The target was a 5'-deoxynucleotidase from Nitrososphaerota.

Target sequence: MISEFFFQIAELKKLPRSGWKIKVGLENSESVAEHSYMMSVMSMVLSDMKSLDSEKVLKMAILHDWAESKIGDFMPEQIGYDKKSELENYAMSEILESLPQKIQNDYQNIWDEFLSRETPESKLVYELDKLEMALQAKIYEKDVDPEKVKPFIISAVEQIIDPDVKKVLMDILK

Starting minibinder sequence: QRRLTRRERRWRRMKRLFRRLFDQAIKLMKAFNAKLMAGEATEEDAEKFDAEFFPLYAPIRAAKREVEALEQ

Predicted starting complex, target first:
């Protein structure tokens, strides 16, 4: 039933982003839902600026962390990227089962595209995930030891290559 | 009241097995992550997690593949 899906996704609202707690020691880190909201804002603006398929980009950003409602937010270092990805696939399949078949298939296709990173849309969403992380690190640096957030900023600088996204990143870091 | 076929009964058994194993793996991951977030995780905790979690991977994958095969 659709309501079961909504209750499942609502778990993201109380799921803290574990990286901030584990690596920086923040007691009141943002939730996965708050991260996803900011990702959606960035996705809407950047996809419109770049004349991409904004409907697909927005859906992809919204759903990219749905699996975490079931398995939690785990750092890849704990279990390895391949195993984490396989568990996320299992969780996504279980989550989508409560939806009507047509939209279940549509969302599965968007999830598969996101994982592939083969399309301009999926590449954009992947980089905006890093941009949001850098924005949040910049916000936090006033509240914590700046050295603790620097690795998050360095990671974003290294991984963001799209010129439009990189320009926004450099403006954020000023 | 229609009786379930052997294929439907097997699908239900394999789906329950998959969910039980998957839920077990999730519980182990969450328990260890809670210790990490609290700053209380020891090397012994990490070793115990590895020993209990990773053996579940192959049975989970096998159960999921069987479920998918029965859904065709």
């Amino acid at each position: 039933m659709i309501s079961e899906f909504f209750f499942q996704i609502a778990e993201l609202k109380k799921l803290p982003r574990s990286g901030w707690k584990i690596k920086v020691g923040l007691e009141n880190s943002e939730s996965v839902a708050e991260h996803s909201y900011m990702m959606s804002v960035m996705s809407m603006v950047l996809s419109d600026m770049k004349s991409l398929d904004s409907e697909k980009v927005l859906k992809m950003a919204i759903l990219h962390d749905w699996a975490e409602s079931k398995i939690g937010d785990f750092m890849p270092e704990q279990i390895g990227y391949d195993k984490k990805s396989e568990l996320e696939n299992y969780a996504m399949s279980e989550i989508l089962e409560s939806l009507p078949q047509k939209i279940q298939n549509d969302y599965q296709n968007i999830w598969d595209e996101f994982l592939s990173r083969e399309t301009p849309e999926s590449k954009l969403v992947y980089e905006l995930d890093k941009l949001e992380m850098a924005l949040q690190a910049k916000i936090y640096e006033k509240d914590v030891d700046p050295e603790k957030v620097k690795p998050f900023i360095i990671s974003a600088v290294e991984q963001i290559i799209d010129p439009d996204v990189k320009k926004v990143l450099m403006d954020i870091l000023k | 009241q229609r009786r379930l076929t052997r294929r439907e009964r097997r699908w239900r058994r394999m789906k329950r097995l998959f969910r039980r194993l998957f839920d077990q793996a999730i519980k182990l991951m969450k328990a260890f992550n809670a210790k990490l977030m609290a700053g209380e995780a020891t090397e012994e905790d990490a070793e115990k997690f590895d020993a209990e979690f990773f053996p579940l991977y192959a049975p989970i994958r096998a159960a999921k593949r069987e479920v998918e095969a029965l859904e065709q």

All structures and effects on binding described here were computed predictions, and none was measured in a laboratory.

The binder swap Phe53Arg left predicted binding about the same, so the starting design remained the incumbent, the best so far. In helix 2, Phe53 had rested against target Ile79 and Leu87. Arginine kept only Ile79, and neighbouring binder Phe54 lost its packing. A new hydrogen bond from binder Asn33 to target Gln78 may have offset these losses.

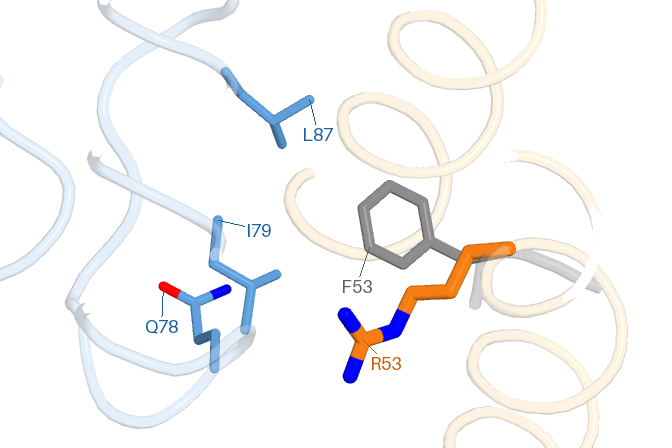
Phe53Arg, with the old side chain in gray, the new one in orange, and target Gln78, Ile79 and Leu87 in blue. These views use one predicted model apiece and draw its polar contacts as dashes; the discussion ignores those that don't recur across predictions.

Phe22Leu+Tyr57Gln was about as likely to bind as the incumbent, by the model. In helix 1, Phe22 had contacted target Ile71, Leu87, Tyr90 and Ala91, whereas leucine reached only Tyr90. In helix 2, glutamine gave up the tyrosine's packing on target Lys83 and Glu86 and its hydrogen bond to Glu86. New contacts, including a salt bridge from binder Asp50 to target Lys83, possibly compensated.

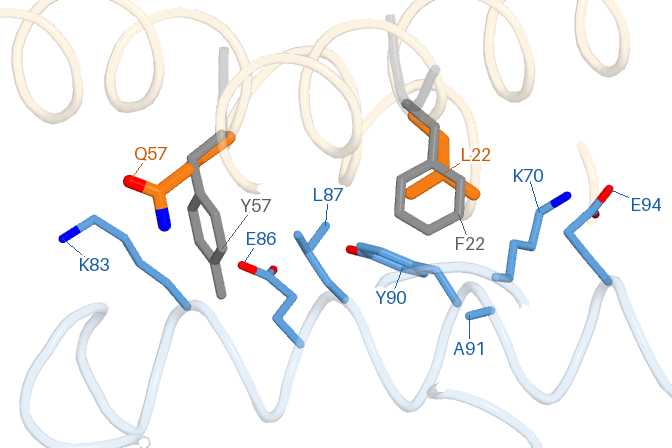
Phe22Leu+Tyr57Gln with target Lys83, Glu86, Leu87, Tyr90 and Ala91.

Arg19Phe was predicted to diminish binding greatly. From helix 1, Arg19 had formed salt bridges with target Glu94 and Glu97. Phenylalanine still lay against Glu94 but could not pair with either charge, and binder Lys15 and Phe18 also lost contact with Glu94. This acidic patch appeared to need a positive partner, for which hydrophobic bulk was no substitute.

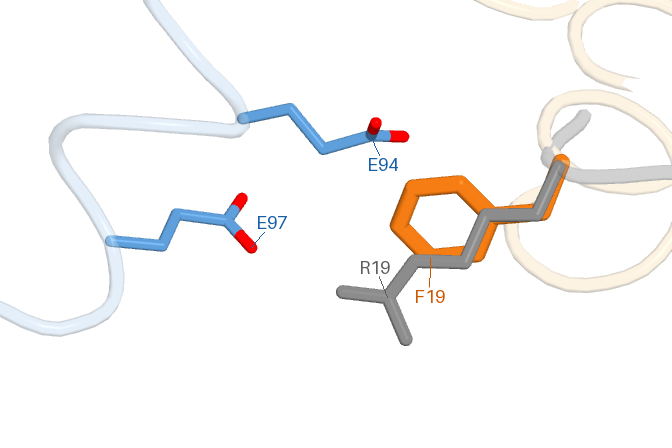
Arg19Phe beside target Glu94 and Glu97.

With Leu36Phe, the binder was less likely to bind, by the model. Leu36, in helix 1, had touched target Ile22 and Gln78, and the ring retained only Ile22. Binder Asn33 gained a hydrogen bond to target Gln78, while binder Phe54 lost target Ile79. The larger, flatter side chain may have fitted this spot less well.

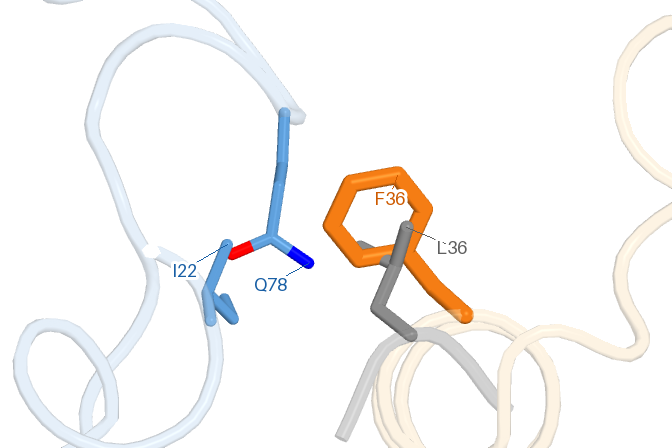
Leu36Phe near target Ile22 and Gln78.

Lys30Leu made little difference to predicted binding. The helix 1 lysine had hydrogen-bonded to the backbone of target Lys70 and leaned on target Ile71, while leucine only grazed that stretch. Either those contacts contributed little, or a new hydrogen bond between binder Asn33 and target Ser18 made up for them.

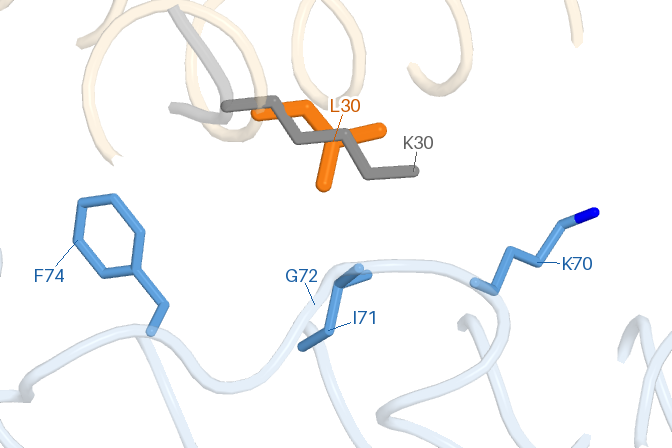
Lys30Leu with target Lys70, Ile71 and Gly72.

Met29Phe+Arg61Phe was predicted to diminish binding. In helix 1, residue 29 moved from target Phe74 and Leu87 to Pro76 and Ile79. In helix 2, the salt bridge from Arg61 to target Glu86 gave way to simple packing. Losing the charge pair was a plausible cost, but other contacts also shifted, and the two swaps' effects could not be separated.

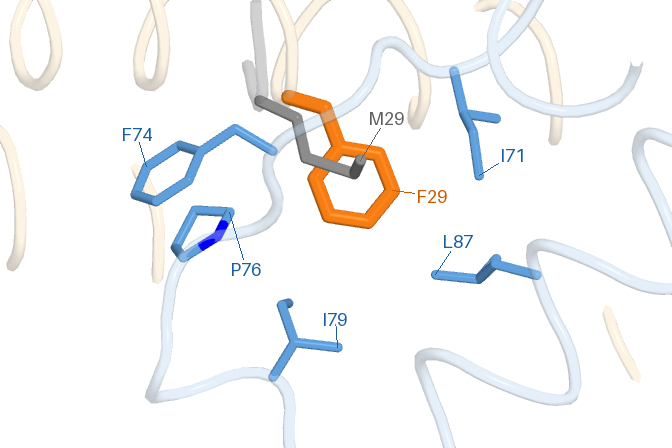
Met29Phe among target Phe74, Pro76, Ile79 and Leu87.

Predicted binding was essentially unchanged by Asn33Tyr. Asn33, in helix 1, had lain against target Phe74. Tyrosine preserved that contact, reached target Ser18 and Ile22, and hydrogen-bonded to the backbone of target Met75. The contacts did not explain why this broader footprint brought no benefit.

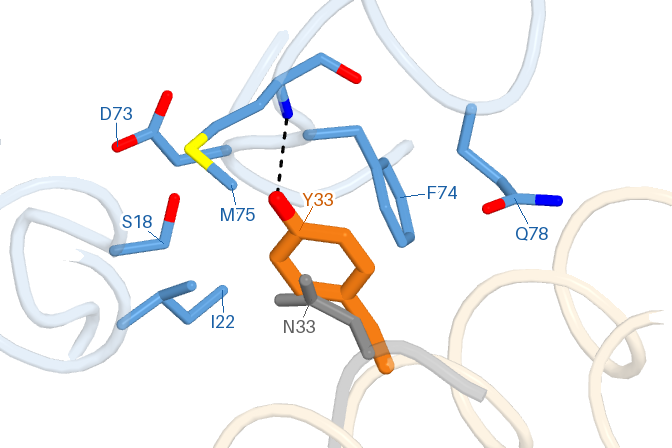
Asn33Tyr with target Ser18, Ile22, Phe74 and Met75.

The Asn33Leu design was about as likely to bind as the incumbent, by the model. Leucine met target Phe74 as asparagine had, although binder Phe54 lost target Ile79. A nonpolar side chain of similar size thus seemed acceptable beside the target's ring, without offering an advantage.

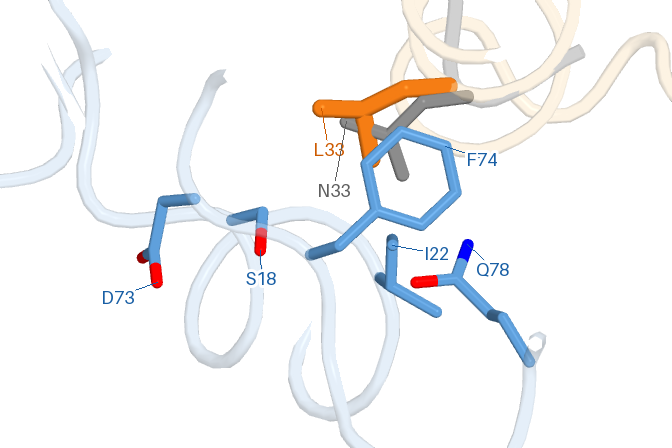
Asn33Leu near target Ser18, Asp73 and Phe74.

Met29Trp+Phe53Val made binding less likely, by the model. Tryptophan maintained the methionine's contacts with target Phe74 and Leu87, but valine fell short of target Ile79 and Leu87. Binder Phe54 and Tyr57 also lost packing. Looser contact along helix 2 might have been responsible, although similar neighbouring losses were tolerated with Phe53Arg, and the bulky tryptophan could have contributed.

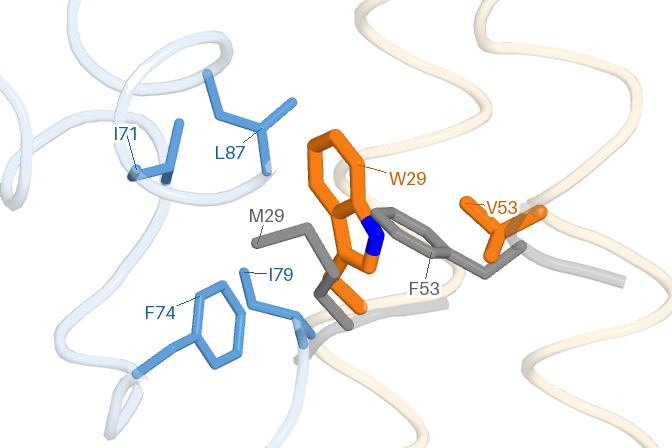
Met29Trp+Phe53Val with target Phe74, Ile79 and Leu87.

Phe22Ile+Met29Trp was predicted to diminish binding sharply. Isoleucine held target Leu87 and Tyr90 but lost Ile71 and Ala91. Tryptophan kept target Phe74, exchanged Leu87 for Gln78, and hydrogen-bonded to the backbone of target Ile71. Binder Arg61 also approached the like charge of target Lys83. Changing both helix 1 residues may have disturbed their shared hydrophobic packing, though neither swap was tested alone.

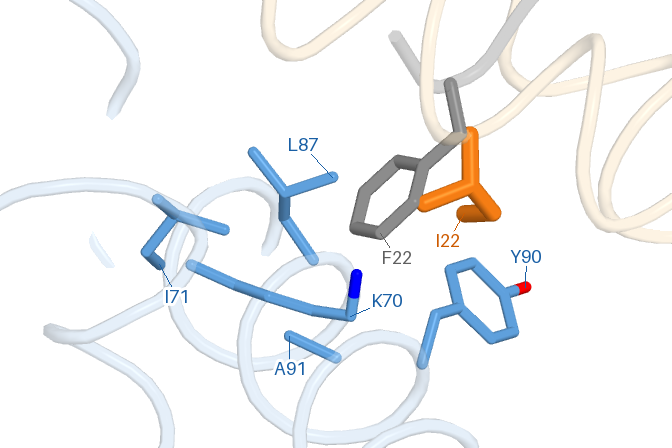
Phe22Ile among target Ile71, Leu87, Tyr90 and Ala91.

By the model, Phe18Tyr+Lys30Tyr was far less likely to bind. In helix 1, residue 18 kept target Tyr90 but lost Glu94, and the hydrogen bond from residue 30 moved from the backbone of target Lys70 to that of Gly72. Binder Lys15 lost its salt bridge to target Glu94, and binder Phe22 left target Ile71 and Ala91. This suggested a less favorable seating of the helix, attributable to either swap or both.

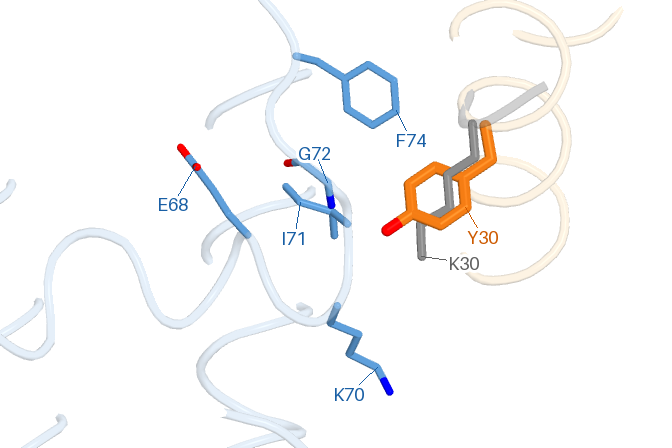
Lys30Tyr beside target Lys70, Ile71 and Gly72.

Asn33Gln was predicted to boost binding, and this design became the incumbent. Glutamine stayed against target Phe74 while adding hydrogen bonds to target Ser18 and the backbone of target Asp73. Target Gln78 lost binder Leu36 but gained binder Phe32, Phe49 and Asp50 as partners. The extra methylene probably let the amide bridge two parts of the target through hydrogen bonds, which tyrosine and leucine had not done.

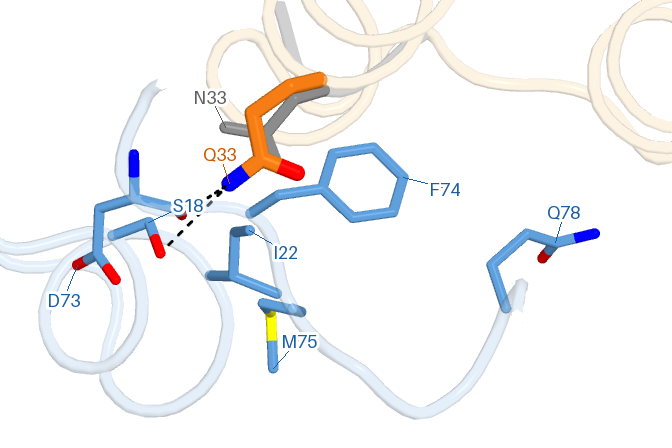
Asn33Gln with target Ser18, Asp73 and Phe74.

Added to the new incumbent, Leu36Trp was predicted to diminish binding. Both side chains touched target Ile22, but with tryptophan, binder Gln33 lost its hydrogen bond to target Ser18 and binder Phe32 lost target Gln78. As with phenylalanine, a large ring here seemed to unsettle other contacts without finding a new partner.

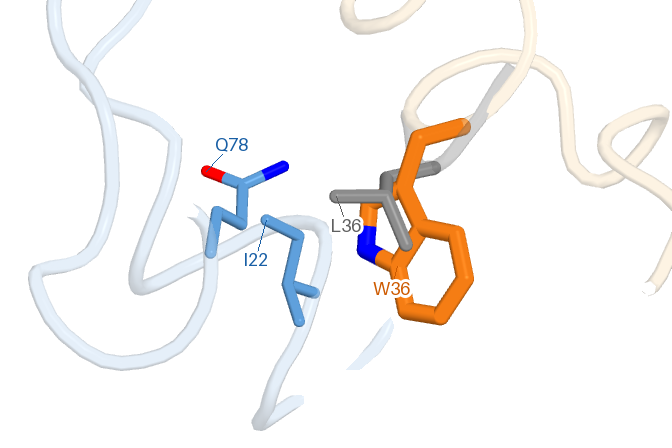
Leu36Trp beside target Ile22 and Gln78.

Arg61Met left the binder less likely to bind, by the model. Methionine settled against target Tyr90, abandoning the salt bridge to target Glu86. Binder Tyr57 also lost its hydrogen bond to that glutamate, and binder Phe49 and Asp50 lost target Gln78. Consistent with the design containing Arg61Phe, this suggested that a positive charge suited the position better than a hydrophobic group.

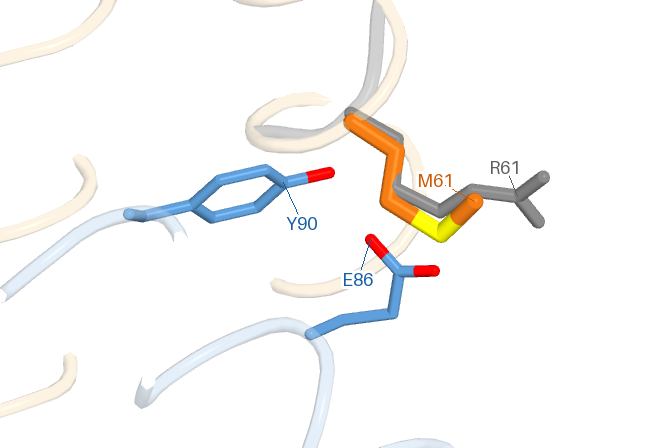
Arg61Met near target Glu86 and Tyr90.

Ala46Val+Phe49Tyr, both in helix 2, was predicted to diminish binding. Ala46 had only brushed target Gln78, and valine made no lasting contact. Phe49 had nestled against target Phe74, Gln78 and Ile79, whereas tyrosine merely skimmed the latter two. Binder Asp50 also lost its hydrogen bond to target Gln78. The added hydroxyl may have been hard to accommodate, though an effect of valine could not be excluded.

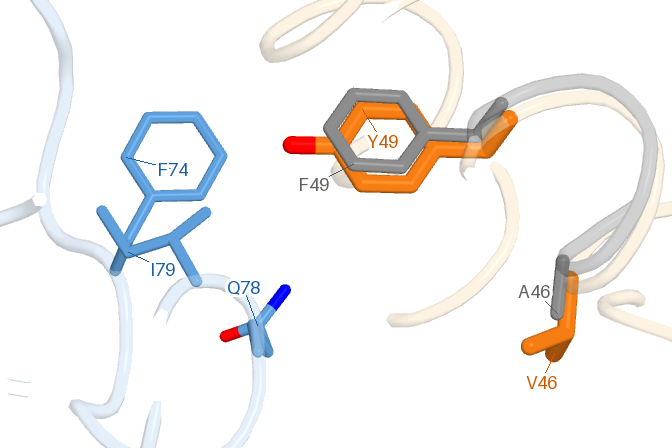
Ala46Val+Phe49Tyr with target Phe74, Gln78 and Ile79.

The Arg19Lys+Phe49Leu design was less likely to bind, by the model. Lysine preserved the salt bridge to target Glu94 but not the arginine's packing there or its bridge to target Glu97. Leucine lost the ring's hold on target Phe74, Gln78 and Ile79. Both swaps conserved general chemistry while shortening reach, and either could have carried the cost.

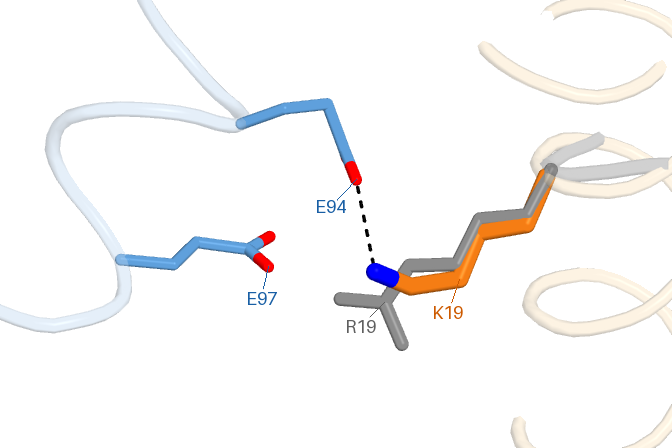
Arg19Lys beside target Glu94 and Glu97.

Met14Arg+Pro59Ala was predicted to boost binding, and both swaps joined Asn33Gln in the incumbent. Neither position, in helices 1 and 2 respectively, made persistent contact with the target before or after. Binder Tyr57 gained target Leu87, while binder Phe54 lost target Ile79 and binder Lys64 lost its hydrogen bond to target Ser93. These shifts did not explain the outcome. Removing proline may have steadied helix 2, but that swap was not tested alone.

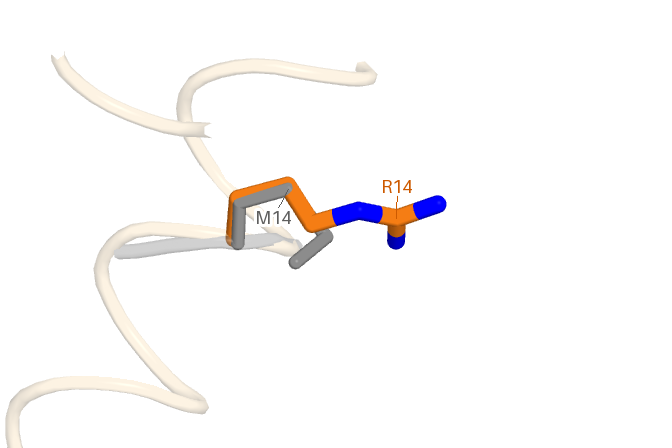
Met14Arg, with no target residue near enough to be drawn.

Asp50Asn left predicted binding about level with the incumbent and was not retained. Both side chains hydrogen-bonded from helix 2 to target Gln78, suggesting that this contact did not require a negative charge.

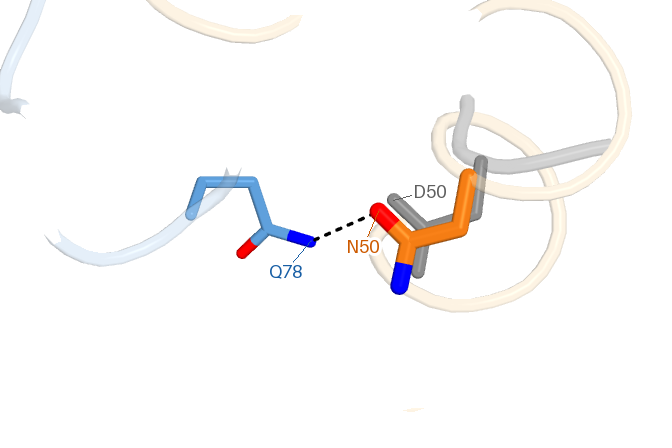
Asp50Asn next to target Gln78.

The best design overall was Met14Arg+Asn33Gln+Pro59Ala. By the model, it was more likely to bind than the starting design, and its interface was predicted with confidence.

Final sequence: QRRLTRRERRWRRRKRLFRRLFDQAIKLMKAFQAKLMAGEATEEDAEKFDAEFFPLYAAIRAAKREVEALEQ

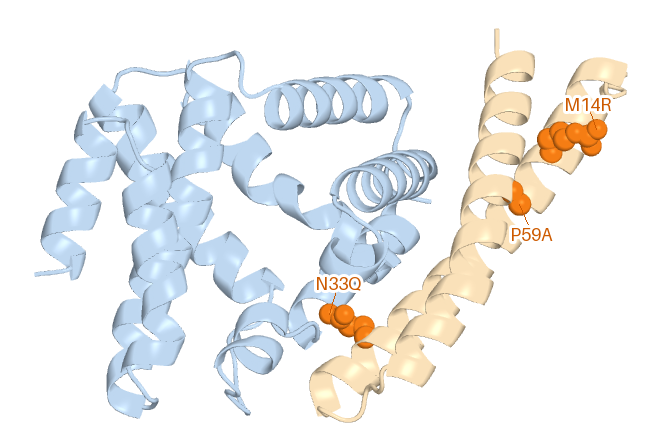
The final complex, with the target in pale blue, the binder in pale orange, and the side chains changed by Met14Arg+Asn33Gln+Pro59Ala as orange spheres.

Taken together, the predictions favored positive side chains opposite the target's acidic residues: binder Lys15 and Arg19 facing target Glu94 and Glu97, and binder Arg61 facing target Glu86. They also favored glutamine at binder position 33, linking target Ser18 to the Asp73 backbone, and leucine over larger rings at position 36, beside target Ile22. Binder Phe18, Phe22, Ile26, Met29, Phe49 and Phe53 covered the hydrophobic surface formed by target Ile71, Phe74, Ile79, Leu87 and Tyr90, although designs with Leu22 or Arg53 were tolerated. Away from the interface, binder Arg14 and Ala59 were favored as a pair.

The clearest binder changes to avoid, according to the predictions, were hydrophobic replacements for Arg19 or Arg61 and aromatic residues at position 36. Aromatic residues at position 29, replacements for Phe49, Ile22, Val53, and tyrosines at positions 18 and 30 also warranted caution, though that evidence came only from paired swaps.